Side-chain substitutions in a nanobody against an asparagus SKP1-domain protein

The target is the SKP1 component dimerisation domain-containing protein of Asparagus officinalis.

Target sequence: MLRTKDNKLVEMEEGAAKLSGVLRRQIEEGFVGVAIPVDVKKKTLKRVRVYCDVHSPWAAWCEEVKKGFDDELAETFSFDIRFFMFQAAICLEITGLVDLLGETLAAKMSGKSVDELLTMIKEDNELTPEEEEQVIKDLQRIVG

Starting nanobody, numbered sequentially along the chain: EVQLVESGGGLVQAGGSLRLSCVASGIILDLDMVAWYRQPPGNERDWVATIFGRLSYSADSVKGRFTVSRDNAKNTLYLQMNSLEPEDTATYYCWDALNRIWGQGTLVTVSS

This is the structural model for those sequences.
């Protein structure tokens, strides 16, 4: 059980959760019976959970399905969803997801200013000042 | 709050066709992974087909006979079943990976 940044609960299988370096360490250190706090909103965490479920060692998916899922995620999801999943992947240390999204986000962001990208994100998402500052930092890091 | 409701099941002769529907309420099916599973009488649930984005995949046992599709305007997942065999007799369930929810199922009986 995970407690989100917006104070909601998300269930996650242990095998899927261990794809996250952060969650793997907490599970191995014996955090039990209480919701593990994560600095990710529920909406984004549920999408990251789907990625982790697909790539879990307990999943029965063949490599073709996993590759197809990754390709659709990298190419078809909207910019804001992919960006927030990328932030969450970095925060949670999910290297496969970081690698998957980082290259395609950089290509999608090419030719756009940080201000333009921030505006695109804020159209559908309400951000606190702290969240906005972090988004700006992460956008600058990707754009270079 | 969030529900998936399957329909379209029934009795059909071997070699026949049937189209199942799964209507979502309380959520909007999006680019996420959505799937059909089936549970034959007295057996475990087996994966049948998955759709995500523009791509679909199906189990070898139904490949070429079953097609999964989605109508986002109607918030509905479909399973078109052709060339049905008695071994396809099962309760069919839809599954939404984003919310980890199952429908209640619709029974398909294929007679010889």
């Amino acid at each position: 059980m995970l407690r989100t940044k917006d104070n909601k609960l998300v269930e996650m299988e242990e095998g899927a959760a261990k794809l996250s370096g952060v969650l793997r360490r907490q599970i191995e250190e014996g955090f039990v019976g209480v919701a593990i706090p994560v600095d990710v909103k529920k909406k984004t965490l549920k999408r990251v959970r789907v990625y982790c479920d697909v790539h879990s060692p307990w999943a029965a998916w063949c490599e073709e399905v996993k590759k197809g899922f990754d390709d659709e995620l990298a190419e078809t999801f909207s910019f804001d969803i992919r960006f927030f999943m990328f932030q969450a992947a970095i925060c949670l240390e999910i290297t496969g997801l970081v690698d998957l999204l980082g290259e395609t986000l950089a290509a999608k962001m090419s030719g756009k200013s940080v201000d333009e990208l921030l505006t695109m994100i804020k159209e559908d998402n309400e951000l606190t000042p702290e969240e906005e500052e972090q988004v700006i930092k992460d956008l600058q890091r990707i754009v270079g | 709050e969030v529900q998936l409701v399957e329909s379209g099941g029934g009795l059909v002769q071997a070699g026949g066709s049937l189209r199942l529907s799964c209507v979502a309420s309380g959520i909007i099916l999006d680019l996420d992974m959505v799937a059909w599973y089936r549970q034959p009488p007295g057996n475990e649930r087996d994966w049948v087909a998955t759709i995500f984005g523009r791509l679909s995949y199906s189990a070898d046992s139904v490949k070429g006979r079953f097609t999964v599709s989605r109508d986002n305007a109607k918030n509905t997942l479909y399973l078109q079943m052709n060339s049905l065999e008695p071994e396809d007799t099962a309760t069919y369930y839809c599954w939404d990976a984003l919310n980890r929810i199952w429908g209640q199922g619709t029974l398909v009986t294929v007679s010889s």

Every structure and effect described here comes from computational prediction of the interface, and none is measured.

1. The first substitution is Y57A, and the predicted verdict is a gain over the starting design. In the binder's CDR2, Y57 lies against target E64 and V65, whereas alanine reaches only E64. Binder W47 and L55 now meet V65, W47 also touches target C62, and L55 leaves target E72. Removing the bulky ring may let its neighbors settle against this helix. This variant becomes the current lead.

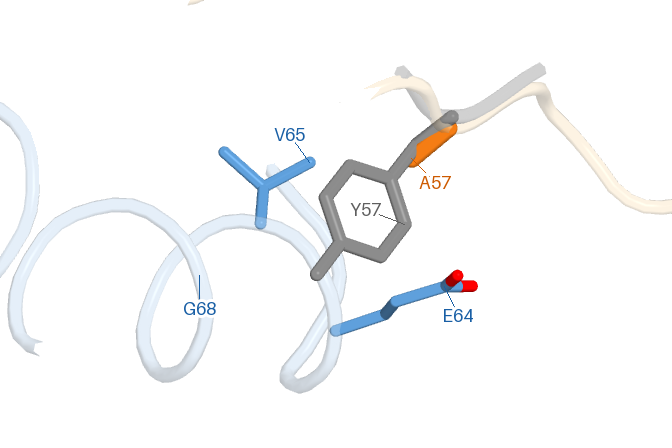
Y57A near target E64, V65 and G68, with the old side chain gray, the new one orange and target residues blue. In every panel, a dashed line is a polar contact in that particular model; only those that persist from model to model count as bonds in the text.

2. The R54S variant's predicted binding parallels that of the current lead. In CDR2, R54 rests on target E72, makes a backbone hydrogen bond to it and forms salt bridges with target E72 and E75. Serine gives up the packing and salt bridges, but keeps the backbone bond and adds another hydrogen bond to E72. The positive charge therefore seems replaceable. The lead keeps R54.

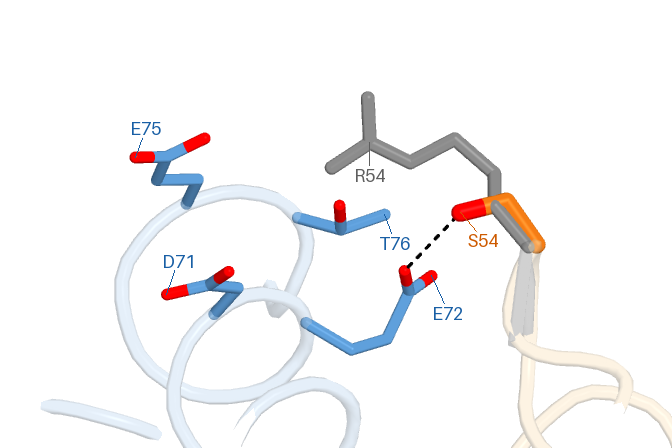
R54S beside target D71, E72, E75 and T76.

3. Given S56P+R100Q, binding is expected to diminish. Binder S56 only grazes target E64, and proline has no stable contact. In CDR3, Q100 still lies against target R49 but trades the arginine's salt bridge with target E13 for a hydrogen bond to target D53. Binder R54 and L55 also lose packing against target E72 and V65, respectively. Either the missing charge pair or a proline-constrained CDR2 could be responsible, and neither substitution is kept.

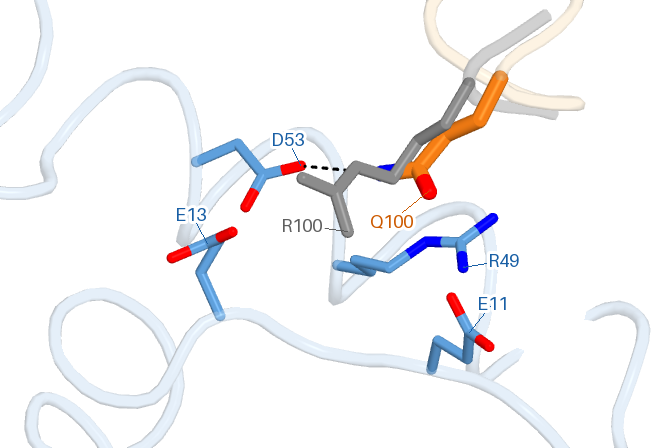
R100Q with target E11, E13, R49 and D53.

4. For L98Q+N99Y, the computed verdict is a loss. In CDR3, L98 nestles against target K46, R47 and V50, while N99 hydrogen bonds to K46. Glutamine retains only the backbone hydrogen bond to target R49, and tyrosine merely brushes K46 and R49. Lysine and arginine have long hydrocarbon stems, which may explain why leucine suits this charged patch. The packing and the N99 bond vanish together, so their costs cannot be separated. The lead is unchanged.

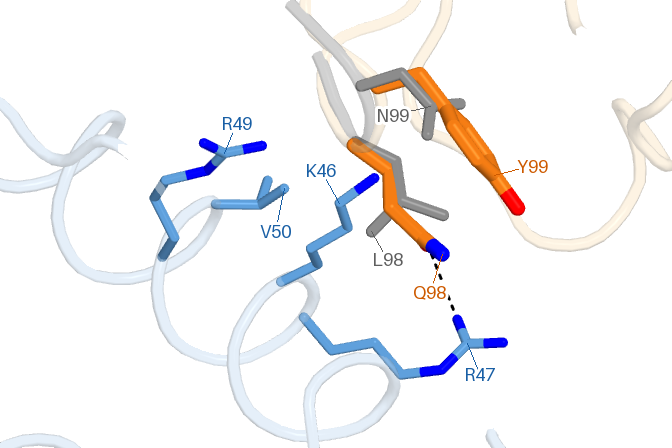
L98Q+N99Y beside target K46, R47, R49 and V50.

5. The S56T variant roughly matches the current lead in modelled binding. Serine and threonine both make only glancing contact with target E64, so the extra methyl group in CDR2 seems to have little to engage. Binder W47 loses its contact with target C62, and binder A57 its contact with E64, at no evident cost. The lead keeps S56.

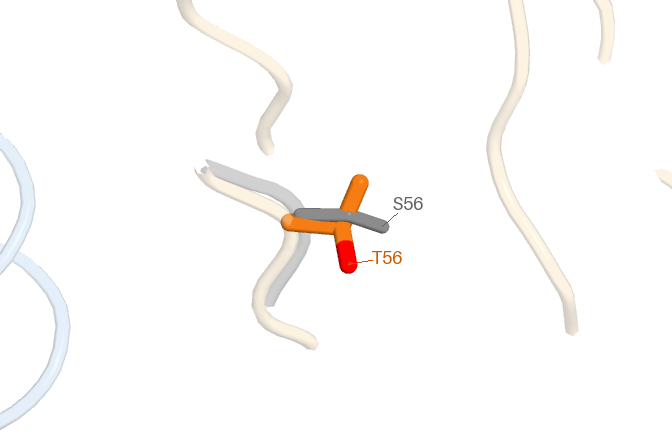
S56T, with no target residue close enough to be drawn.

6. With F52K+R54H, expected binding is greatly diminished. In the lead's CDR2, F52 sits against target F69, E72 and F77, while R54 engages target E72 and E75. The variant cannot be placed reliably on the target, so its contacts are unknown. Putting a charged lysine beside two phenylalanines is a plausible cause, especially as position 54 tolerates serine, but histidine may contribute too. Both substitutions are dropped.

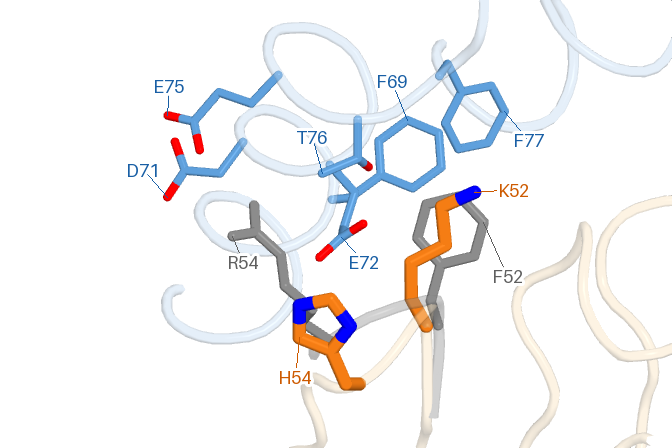
F52K+R54H laid onto the earlier design's pose, near target F69, E72, E75 and F77.

7. Next is F52Q+R100L, and the predicted verdict is a large loss. Glutamine puts a polar amide where binder F52 meets target F69 and F77, and leucine removes the charge that pairs binder R100 with target E13. No dependable binding arrangement emerges. Position 52 may need a nonpolar side chain, although the second substitution again prevents a firm conclusion. The current lead stands.

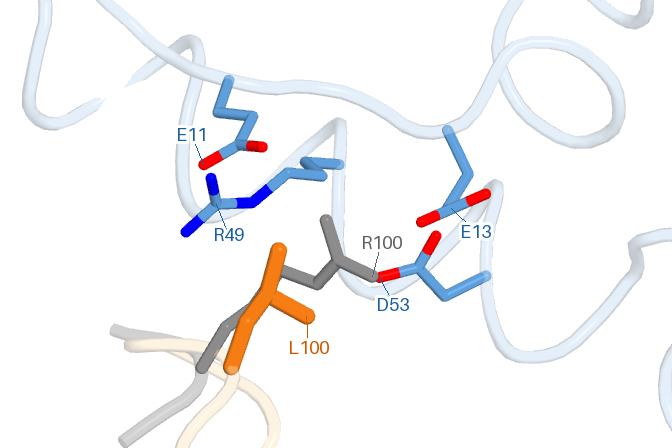
R100L with target E11, E13, R49 and D53.

8. The S56T+S58Y variant outperforms the current lead in predicted binding. In CDR2, T56 skims target E64 just as serine does, and neither serine nor tyrosine at position 58 holds a steady target contact. Binder W47 loses its contact with target C62. Since S56T alone is neutral, S58Y appears to make the difference, by itself or together with T56, but the contacts do not explain how. Both substitutions enter the lead.

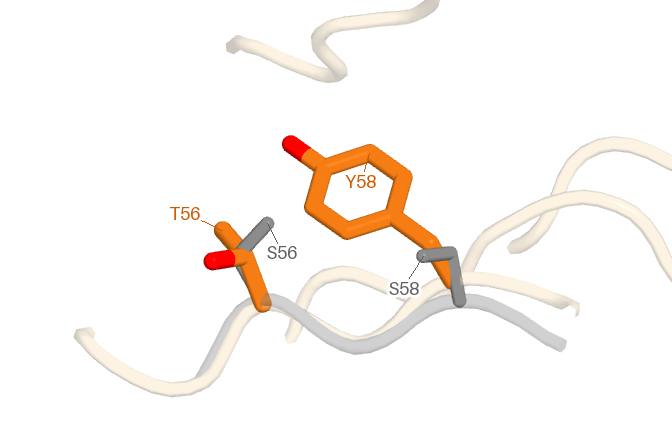
S56T+S58Y, with no target residue near enough to be shown.

9. Given L98P, weaker binding is expected. Proline preserves the backbone hydrogen bond to target R49 and touches target V50, but lacks the leucine's contacts with target K46 and R47. Elsewhere, binder L31 loses a backbone hydrogen bond to R47, and binder F52 gains contact with target L73. Nonpolar character alone seems insufficient at position 98, perhaps because proline's ring has less reach and restricts the loop. L98 stays.

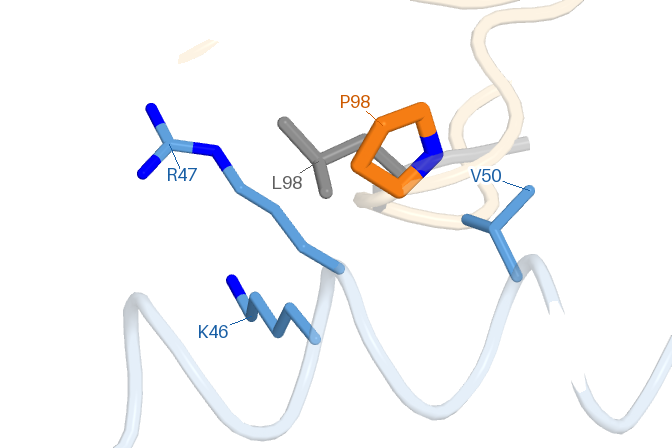
L98P beside target K46, R47 and V50.

10. For L55F, the computed verdict is neutral. In CDR2, L55 lies over target G68, and the larger phenylalanine covers both G68 and V65. Binder F52 also picks up target L73. Glycine has no side chain, which probably leaves room for either residue on this face of the helix. The added contacts bring no clear predicted benefit, and the lead retains L55.

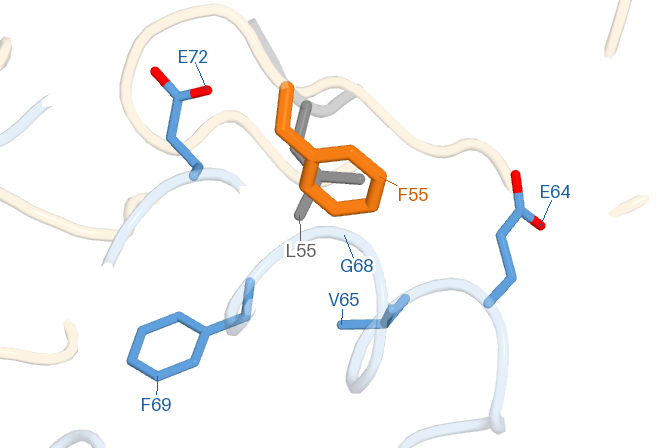
L55F with target E64, V65, G68, F69 and E72.

11. The L31Y+F52I variant is predicted to bind better than the current lead. In CDR1, tyrosine keeps the leucine's backbone hydrogen bond to target R47 and adds packing against target F77 and I81. In CDR2, isoleucine meets target F69, E72 and F77, as phenylalanine does, while binder M33 loses contact with F69. Fuller coverage of this hydrophobic patch is a plausible explanation, though neither substitution is tested alone. Both are carried forward.

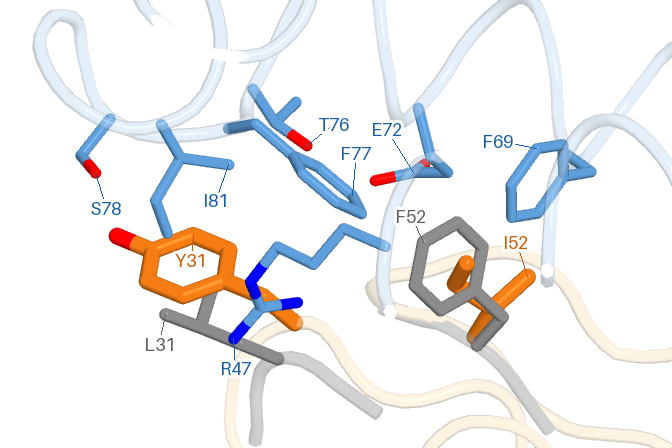
L31Y+F52I among target R47, F69, E72, F77 and I81.

12. With Y31F+R54E, binding is expected to fall sharply. Binder F31 still touches target F77 but loses target I81 and the backbone hydrogen bond to target R47. Binder E54 keeps the backbone bond to target E72, yet brings a negative charge to an acidic stretch. Binder R100 also loses a hydrogen bond to the backbone of target E11. New contacts, including a salt bridge from binder K63 to target E64, do not compensate. Charge repulsion, the missing tyrosine hydroxyl or both may be responsible, and the lead is unchanged.

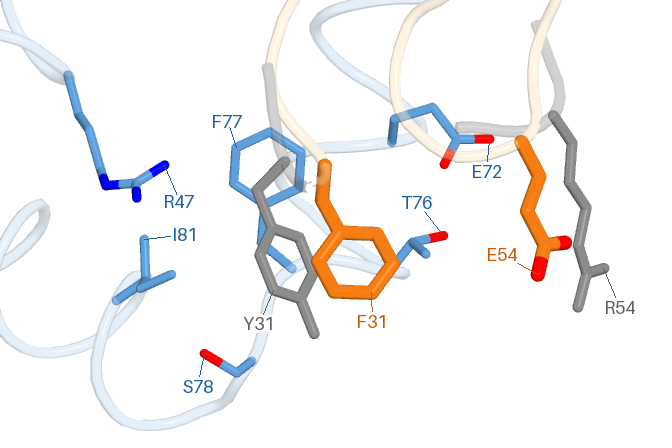
Y31F+R54E near target R47, E72, F77 and I81.

13. For Y31H+L98F, the predicted verdict is a loss. Histidine in CDR1 retains target F77 but gives up target I81 and the backbone hydrogen bond to target R47. Phenylalanine in CDR3 keeps the contacts with target K46, R47 and R49 but no longer meets V50. Each position loses a hydrophobic partner, suggesting a poorer fit at one or both. Neither substitution is adopted.

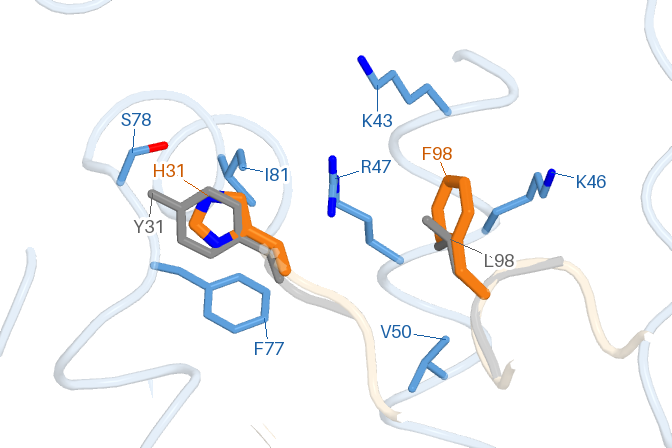
Y31H+L98F with target K46, R47, V50, F77 and I81.

14. The D30N+L98I variant's modelled binding is on a par with the current lead. In CDR1, D30 has only marginal contact with target R47, and asparagine has none that persists. Binder I98 reproduces the leucine's packing against target K46, R47 and V50 and its backbone bond to R49, suggesting that a similarly sized aliphatic group can serve here. Binder W47 loses target V65, and binder R100 its bond to target E11, without a clear net penalty. The lead keeps D30 and L98.

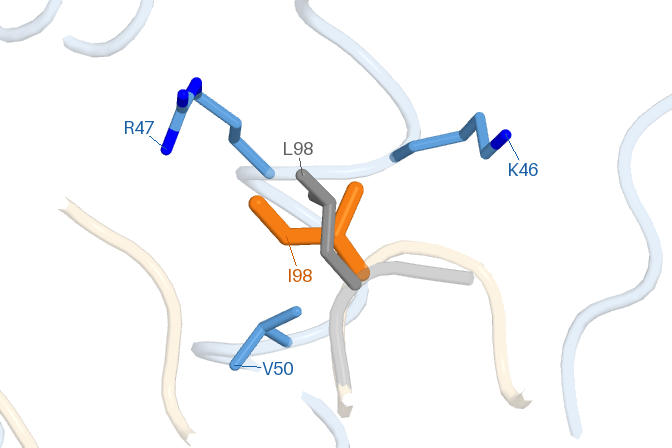
L98I beside target K46, R47 and V50.

15. Given T50G+L98R, expected binding is much diminished, and the variant has no reliable placement on the target. Arginine would add positive charge where binder L98 lies against target K46 and R47, which could cause repulsion. In CDR2, T50 only lightly touches target W61 and V65, but glycine could make the binder's backbone too flexible there. The two effects are not separated, and both substitutions are discarded.

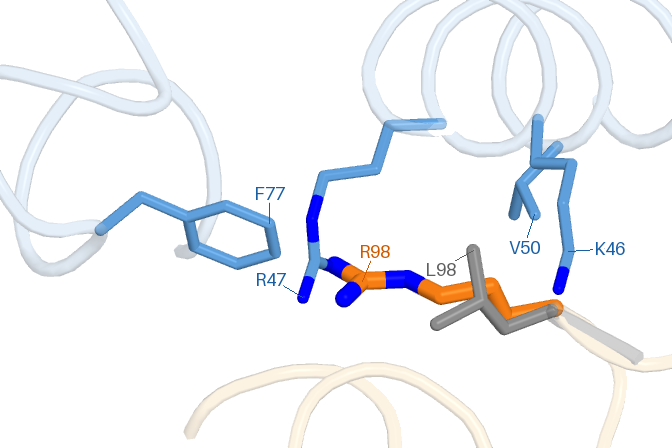
L98R laid onto the earlier design's pose, with target K46, R47, V50 and F77.

16. For Y31G+L98D, the computed verdict is a large loss. Glycine removes the CDR1 ring that covers target F77 and I81, while aspartate replaces the CDR3 leucine with a short, charged group. The complex is too uncertain for new contacts to be read. Although an acid might seem suited to target K46 and R47, any attraction apparently fails to offset the removal of two packing side chains. The current lead stands.

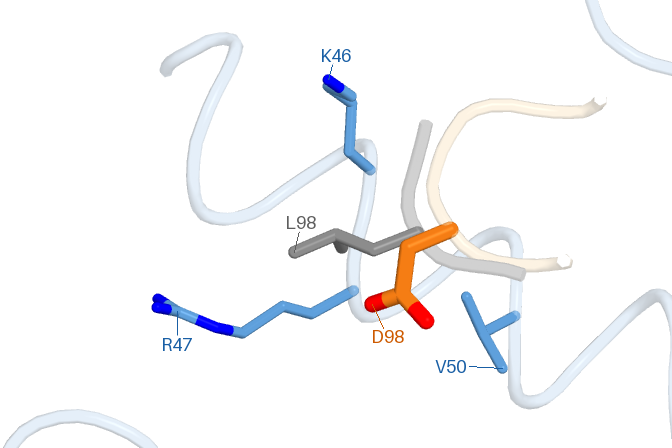
L98D with target K46, R47 and V50.

17. The Y31S variant underperforms the current lead in predicted binding. Serine makes no lasting target contact, so the packing against target F77 and I81 and the backbone hydrogen bond to target R47 all disappear. This single substitution isolates position 31 and suggests that a hydroxyl cannot stand in for tyrosine without the ring's reach and surface. Y31 is retained.

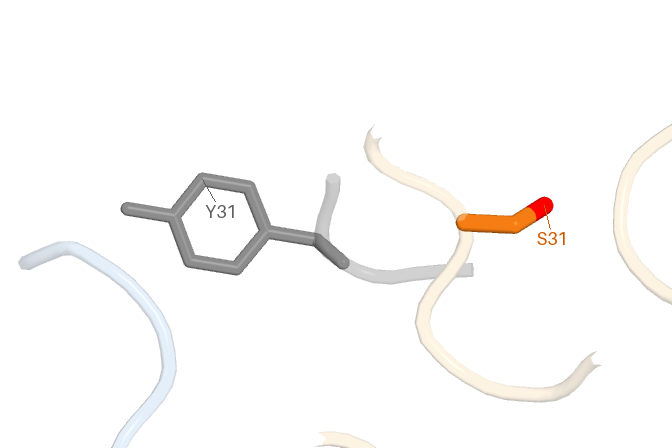
Y31S, with the old binder laid onto the new pose and no target residue close enough to be drawn.

The best design overall is variant 11, which carries L31Y+F52I+S56T+Y57A+S58Y. It is predicted to bind far better than the starting nanobody, and its interface is modelled with confidence.

Final sequence: EVQLVESGGGLVQAGGSLRLSCVASGIILDYDMVAWYRQPPGNERDWVATIIGRLTAYADSVKGRFTVSRDNAKNTLYLQMNSLEPEDTATYYCWDALNRIWGQGTLVTVSS

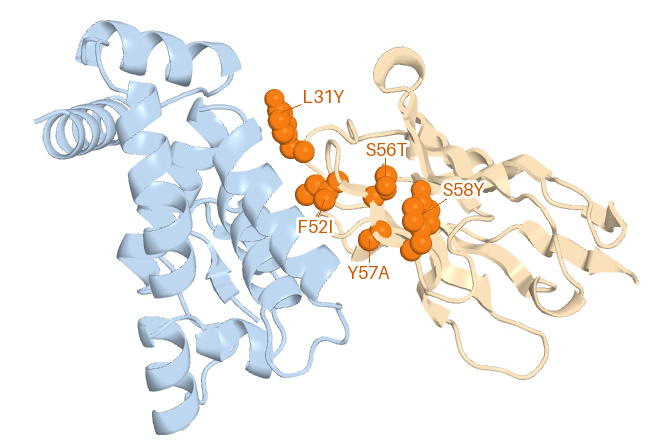
The whole final complex, with the target pale blue, the binder pale orange and the side chains that differ from the start as orange spheres.

The predictions favor a binder that covers the target's hydrophobic F69, F77 and I81 with tyrosine at position 31 and a nonpolar residue, isoleucine or phenylalanine, at 52. At binder position 98 they favor leucine, with isoleucine apparently tolerated, against target K46, R47 and V50. Next to it, the best design keeps N99 hydrogen bonded to target K46 and R100 paired with target E13, though neither is varied alone. Binder M33, W47 and W95 surround target W61, and alternatives there are untested.

In CDR2, the predictions favor a small alanine over tyrosine at 57, and tyrosine at 58 alongside T56, for reasons the contacts do not reveal. Position 54 accepts arginine or serine, and 55 accepts leucine or phenylalanine. The clearest choices to avoid are serine at 31 and proline at 98. Paired substitutions also argue, less directly, against glycine, histidine or phenylalanine at 31, polar or charged residues at 52 and 98, an acid at 54 beside target E72, and removal of the positive charge at 100.